Client: Which surface does this 89-residue minibinder cover? Its target is a DUF4783 domain-containing protein from a Saprospirales bacterium.

The target sequence is MKKLLFAIFISINTLTFGQTEEFYKAVEKQDIKSITDLLLDEVELCIKDDQRIISKATATKTIKEFLAQTNPKSVASLHSGSSGAGSKYQVGKMITGDGTYRIFVYLEGNKIQELRFDTF

The starting binder is MLEELMKTLEEIFDGKEPDGIYNIKLENEKGNIKKLTVEVDGTIVKATIDGKTFEVDISKSNREKARVLASLYGIISEDKNPKFTITKQ

In silico complex, binder last:
């Protein structure tokens, strides 16, 4: 019983952490399929000053074009926090040849509801 | 230290702290000072740092709170490993 409960606890923590790491790795590698799988069906996407509430399909296309232009060198999580019960947000850093971006990720459940890329 | 400050800010934005003005003094490794002021008035939380003001109604949306918290993190983390003190007026 104790071994089973311990394994469940570890598995839950590993799964949550793995999903977070998977997004930043997917952005770094430009793994568009993995990015798309993490989006809600409708997502708010903000790239610098261009903010839109759009479908997952349109967001995927926009993100693909943006990452192809910036060609990320290093993408990592900087901070994970909460803004209330059941909500999670993250701050990441994306280093490119054109400069460094701050990434804002707002999660609803295990999917991204809002994604922002801002210049430092 | 920075994560401790962010946890405190998250608790303020979750409505867990009394009304009032919280003054946060941030000191970087070179001794330069930034001041973050957080005013809590019922459900309205207003944060001011570097001449920028962020305001949110904490009764409305966890997403708006997250946006403000992330923006504050971005500004605060510009200095590596800041020291901070917090006082309530």

Consultant: Mostly a face made of strands. The binder's second helix crosses the target's aromatic Y89, F104 and Y106, between S83 and the acidic pair E44 and E114. Its first helix lies by the target's H79 and G81. Every structure and outcome here is a computer prediction, not a measurement.

Client: Does A66L+R67K+A70V+S71K help, hurt or do neither?

Consultant: It hurts predicted binding badly. L66 spreads toward the target's S83, S87 and K88 but leaves F104. K67 keeps the salt bridges to E44 and E114 yet also leaves F104. V70 keeps alanine's partners, and K71 has no steady one. The binder's N62 and K65 lose their hydrogen bonds to the target's S83, so the added bulk may displace the helix.

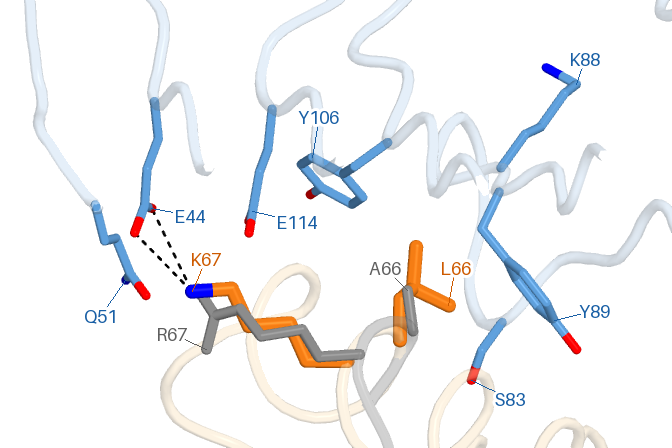
A66L and R67K, old side chains gray and new ones orange, with the target's E44, S83, Y89, Y106 and E114 in blue. Only one of the repeated predictions is pictured each time, with dashes for its possible hydrogen bonds; the description keeps to bonds found in a majority of the models.

Client: Is the N62V+S71V mutant a better binder than the starting design?

Consultant: No, it is predicted to be poorer. In the second helix, V62 still bonds through its backbone to the target's S83 but loses touch with S87, while V71 only grazes R102. These small changes do not clearly explain the loss.

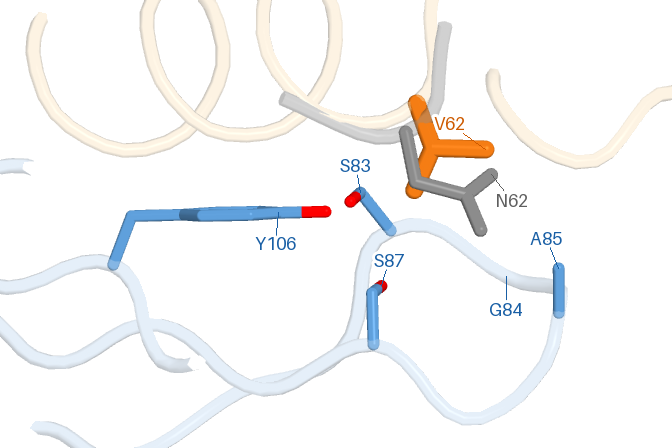
N62V beside the target's S83, S87 and Y106.

Client: Is R63M+A66V a downgrade?

Consultant: Yes, a large predicted downgrade, with no reliable placement on the target. Methionine cannot form the binder's R63 salt bridges to the target's E44 and E114, and branched valine may crowd the aromatic patch beneath position 66. Either swap could be responsible.

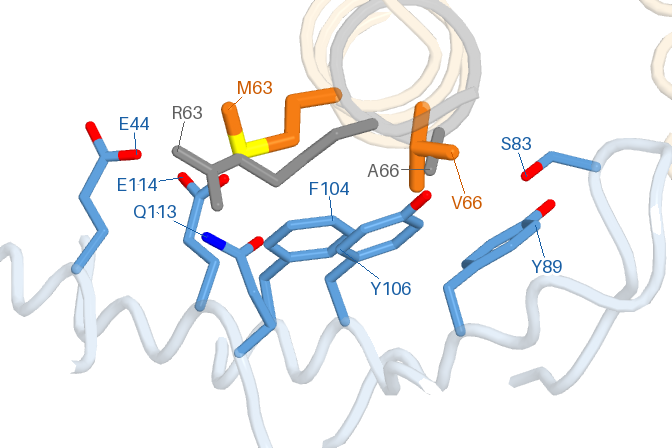
R63M and A66V with the target's E44, Y89, F104, Y106 and E114.

Client: Weaker or stronger with E3M+E10N?

Consultant: Much weaker in the prediction, and the binding position becomes uncertain. Both first-helix glutamates hydrogen-bond to the target's H79 in the starting design, and E10 also bonds to Y89. Methionine lacks a comparable polar group, and the shorter, neutral asparagine may not reach.

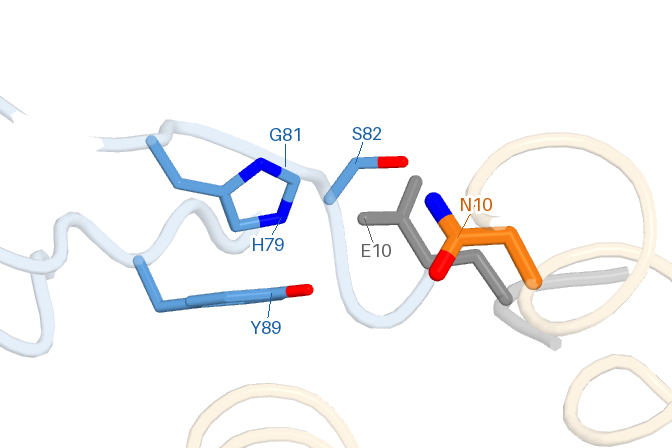
E10N near the target's H79, G81, S82 and Y89.

Client: Does E3Y+E10L+R63M+L69Q gain affinity?

Consultant: No, predicted affinity falls sharply, leaving no dependable complex. The swaps remove the acids facing the target's H79 and the charge facing E44 and E114, and put a polar amide where the binder's L69 rests against Y89. Both helices probably suffer.

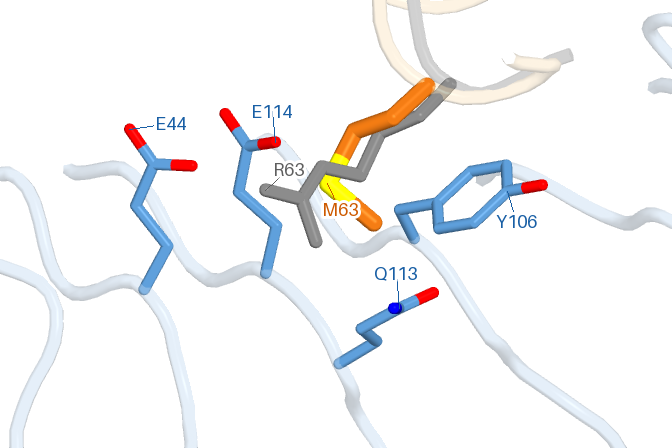
R63M, laid onto the earlier design's pose, with the target's E44, Y106, Q113 and E114.

Client: Gain, loss or no change from N62L+R63Y+K65R+A66Q?

Consultant: A large predicted loss, with no trustworthy binding arrangement. All four swaps lie where the second helix meets the target's S83, Y106 and acidic pair. Tyrosine removes the positive charge at 63, and glutamine may be too long and polar to replace an alanine lying against aromatic rings.

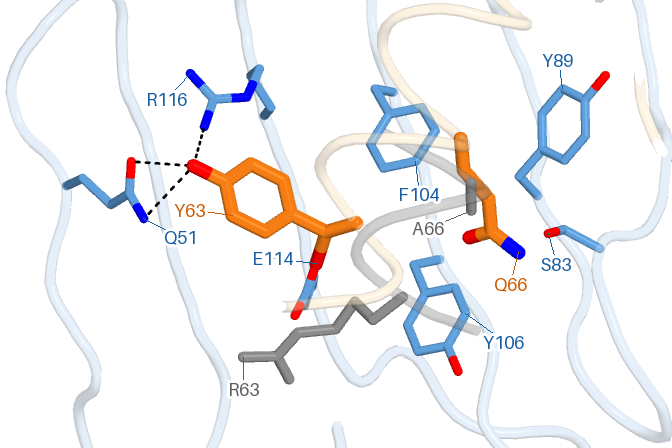
R63Y and A66Q with the target's S83, Y89, F104, Y106 and E114.

Client: How do you rate R63K+G74T?

Consultant: It helps predicted binding, and this mutant becomes the best design so far. K63 keeps the salt bridges to the target's E44 and E114 and adds a hydrogen bond to Q113. Farther along the helix, G74 only brushes the target's R102, whereas T74 hydrogen-bonds to it and nestles against both R102 and F120. Threonine's hydroxyl and methyl suit that mixed surface, though the swaps' shares cannot be separated. Both carry forward.

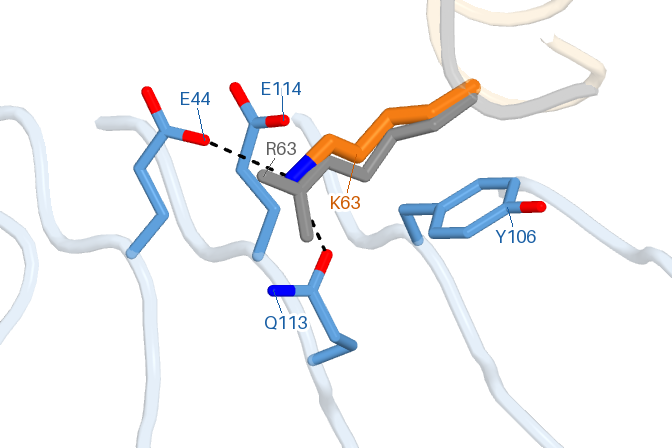
R63K among the target's E44, Y106, Q113 and E114.

Client: Does E10V+A66G+R67N+L69M bind better than that design?

Consultant: No, it is predicted to be far poorer, and cannot be placed reliably. Valine cannot make E10's side-chain hydrogen bonds, and asparagine lacks R67's charge for the target's acidic pair. Glycine removes the methyl facing the aromatic patch and may loosen the helix, while methionine reshapes the contact with Y89.

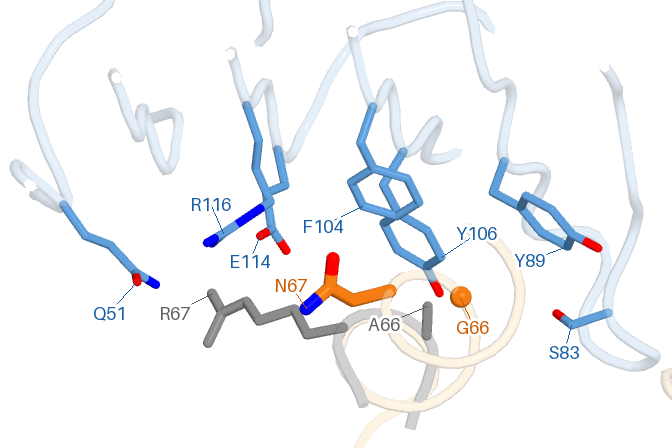
R67N and A66G with the target's Y89, F104, Y106, E114 and R116.

Client: Should E3K+E10Q+L69V+Y73V count as a downgrade?

Consultant: Yes, a steep one by prediction. K3 and Q10 both lose their hydrogen bonds to the target's H79, although Q10 still bonds to S82 and Y89. V69 no longer reaches S83. V73 touches only H79, giving up tyrosine's bond to the L78 backbone and its contact with V91. The smaller side chains appear to leave this surface poorly covered.

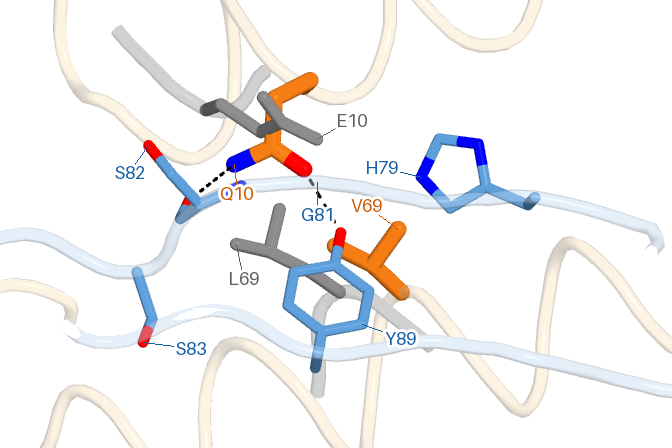
E10Q and L69V near the target's H79, S82, S83 and Y89.

Client: Is the binder weaker or stronger with E17Y+N62P+S71D+D79L?

Consultant: Stronger, as modelled. D71 forms a salt bridge with the target's R102, which serine only skims, and the binder's A70 backbone gains a hydrogen bond to that arginine. P62 loses S87 but keeps the backbone bond to S83; proline's rigidity may steady this end of the helix. Y17 and L79, in binder loops, make no steady target contact. The new charge pairing is a plausible cause, but is not isolated. All four swaps join the best design so far.

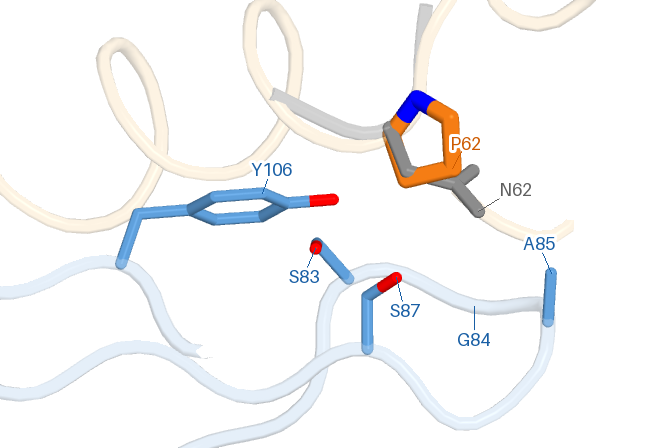
N62P beside the target's S83, G84, A85 and S87.

Client: Does M6Y+K63N+K65T+D71I raise affinity?

Consultant: No, computed affinity drops greatly. N63 hydrogen-bonds to the target's E114 but loses lysine's salt bridges, and I71 loses the one to R102. T65 gives up the bond to the S83 backbone, and Y6 hardly meets H79. The binder's R67 also parts from E44, while its A70 and T74 stop bonding to R102. Weakening both charged sites probably explains much of the drop.

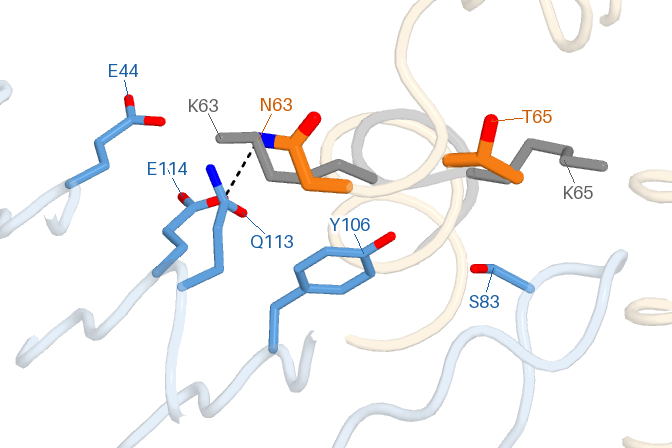
K63N and K65T with the target's E44, S83, Q113 and E114.

Client: Is E10D+P62N+A70S+Y73F a gain, a loss or no change?

Consultant: A predicted loss. D10 keeps its hydrogen bonds but fits less closely against the target's G81 and S82. F73 retains the ring contacts but lacks the hydroxyl that bonds to the L78 backbone, and position 70 loses its backbone bond to R102. N62 regains S87 and touches Y106, apparently without making up the difference.

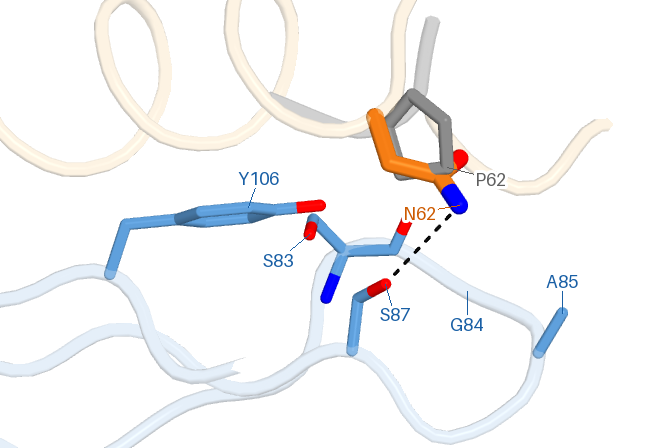
P62N near the target's S83, S87 and Y106.

Client: Does M6Q+P62V+L69I+T74Q help or hurt?

Consultant: It hurts heavily in the prediction, which finds no convincing complex. The swaps alter the binder's contacts with the target's H79, S83, Y89 and R102 at once. Valine and isoleucine branch near the backbone and may sit awkwardly in the helix, and glutamine may overshoot threonine's place by R102 and F120.

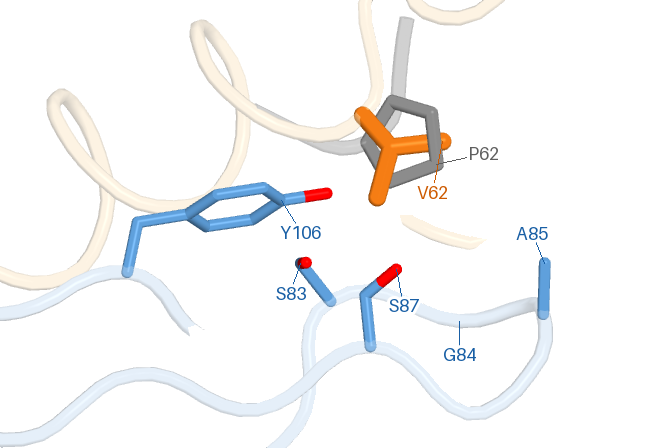
P62V beside the target's S83, A85 and S87.

Client: Is T8I+D41N a better binder than the best design so far?

Consultant: No, they are predicted to be on par. Position 8 in the binder's first helix and 41 in its second strand have no lasting target contact before or after, which fits the result. Neither swap is kept.

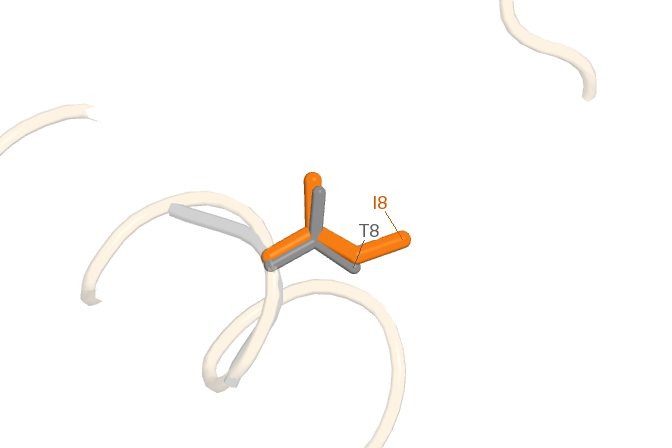
T8I, with no target residue close enough to be drawn.

Client: Is P62F+A66N+R67Y+Y73F a step down?

Consultant: Yes, a large predicted step down. Y67 finds hydrogen bonds to the target's R102 and D118 but gives up the salt bridges to E44 and E114. N66 leaves F104, F62 loses the backbone bond to S83, and F73 loses the bond to L78. The new hydrogen bonds seem a poor exchange for the charge pairing and close fit.

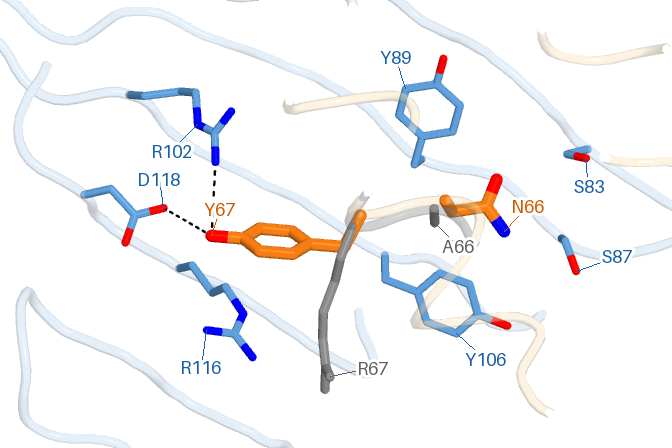
R67Y and A66N with the target's Y89, R102, Y106, R116 and D118.

Client: Weaker or stronger with E10D+K65T+L69K+D71E?

Consultant: Weaker, the prediction says. The shorter D10 and T65 lose their hydrogen bonds and scarcely reach the target around S82 and S83, which may outweigh K69's new bond to the S82 backbone. E71 preserves the salt bridge with the target's R102, though the binder's A70 loses its backbone bond there.

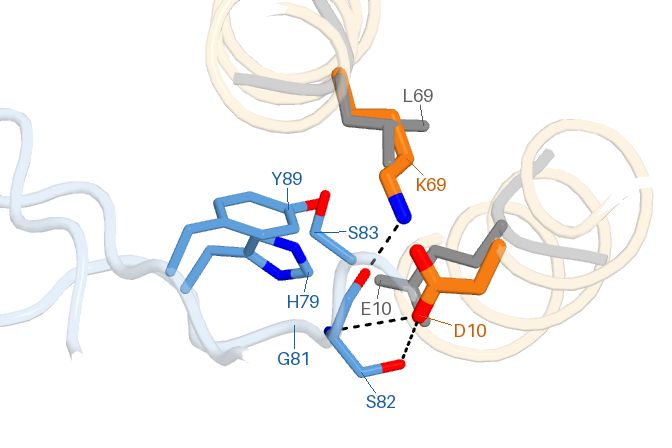
E10D and L69K near the target's G81, S82, S83 and Y89.

Client: Does F13M+S77M improve affinity?

Consultant: No, predicted affinity is about the same. Position 13 in the first helix has no steady target partner either way. M77, in the second, adds a nonpolar contact with the target's L78, perhaps too peripheral to matter. The swaps are not kept.

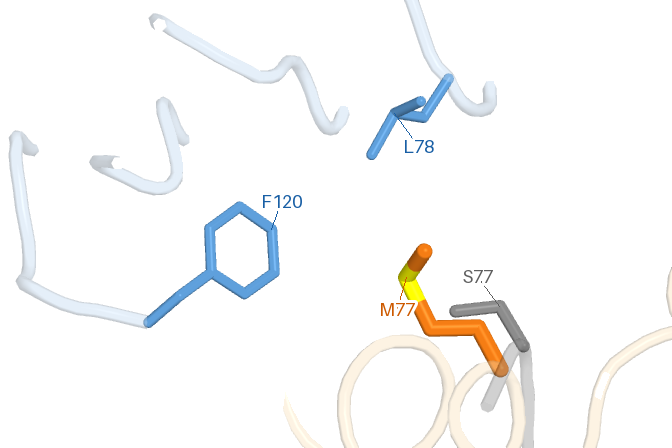
S77M near the target's L78 and F120.

Client: Gain, loss or no change from P62W+A66M+A70L+Y73H?

Consultant: A large predicted loss, with no dependable placement. Methionine and leucine replace the binder's alanines over the target's Y89 and F104, where there may be little room. Tryptophan adds bulk by S83, and histidine may not span tyrosine's distance to the L78 backbone.

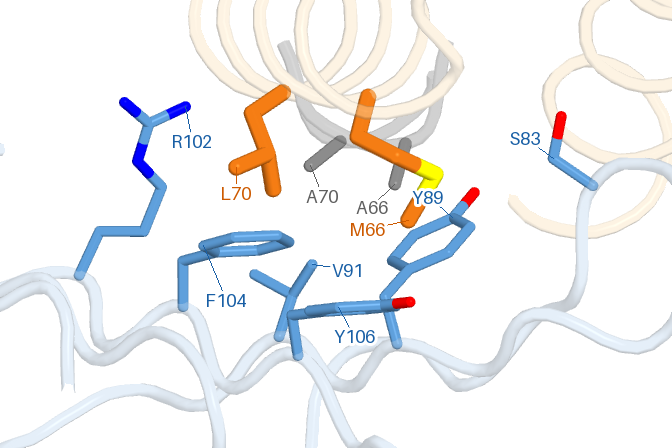
A70L and A66M over the target's Y89, V91, F104 and Y106.

Client: Which design is best overall?

Consultant: The one carrying E17Y+N62P+R63K+S71D+G74T+D79L. It is predicted to bind better than the starting design, with a confidently modelled interface.

Its sequence is MLEELMKTLEEIFDGKYPDGIYNIKLENEKGNIKKLTVEVDGTIVKATIDGKTFEVDISKSPKEKARVLADLYTIISELKNPKFTITKQ

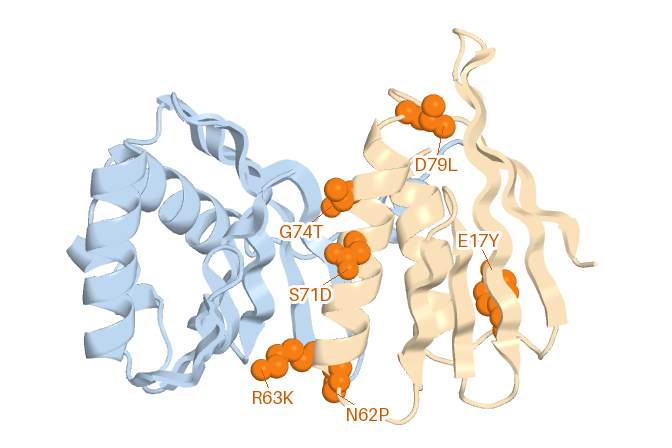
The whole final complex, target pale blue and binder pale orange, with side chains that differ from the start as orange spheres.

Client: What does this target want from a binder?

Consultant: Every mutant combines swaps, so each preference is an inference. The predictions favor a helix lying close to the target's Y89, F104 and Y106, with alanines at binder positions 66 and 70 and leucine at 69. They favor positive side chains at 63 and 67 for the target's E44 and E114, and an acid at 71 with threonine at 74 for its R102.

Around that core, they favor the binder's E10 and K65 for bonding to the target's S82 and S83 backbone, M6 against H79, and Y73, whose ring covers L78, H79 and V91 while its hydroxyl bonds to the L78 backbone. Proline at 62 is compatible with the backbone bond to S83.

They disfavor enlarging either alanine, removing the charge at 63 or 67, and shortening the side chains at 10, 65 or 73.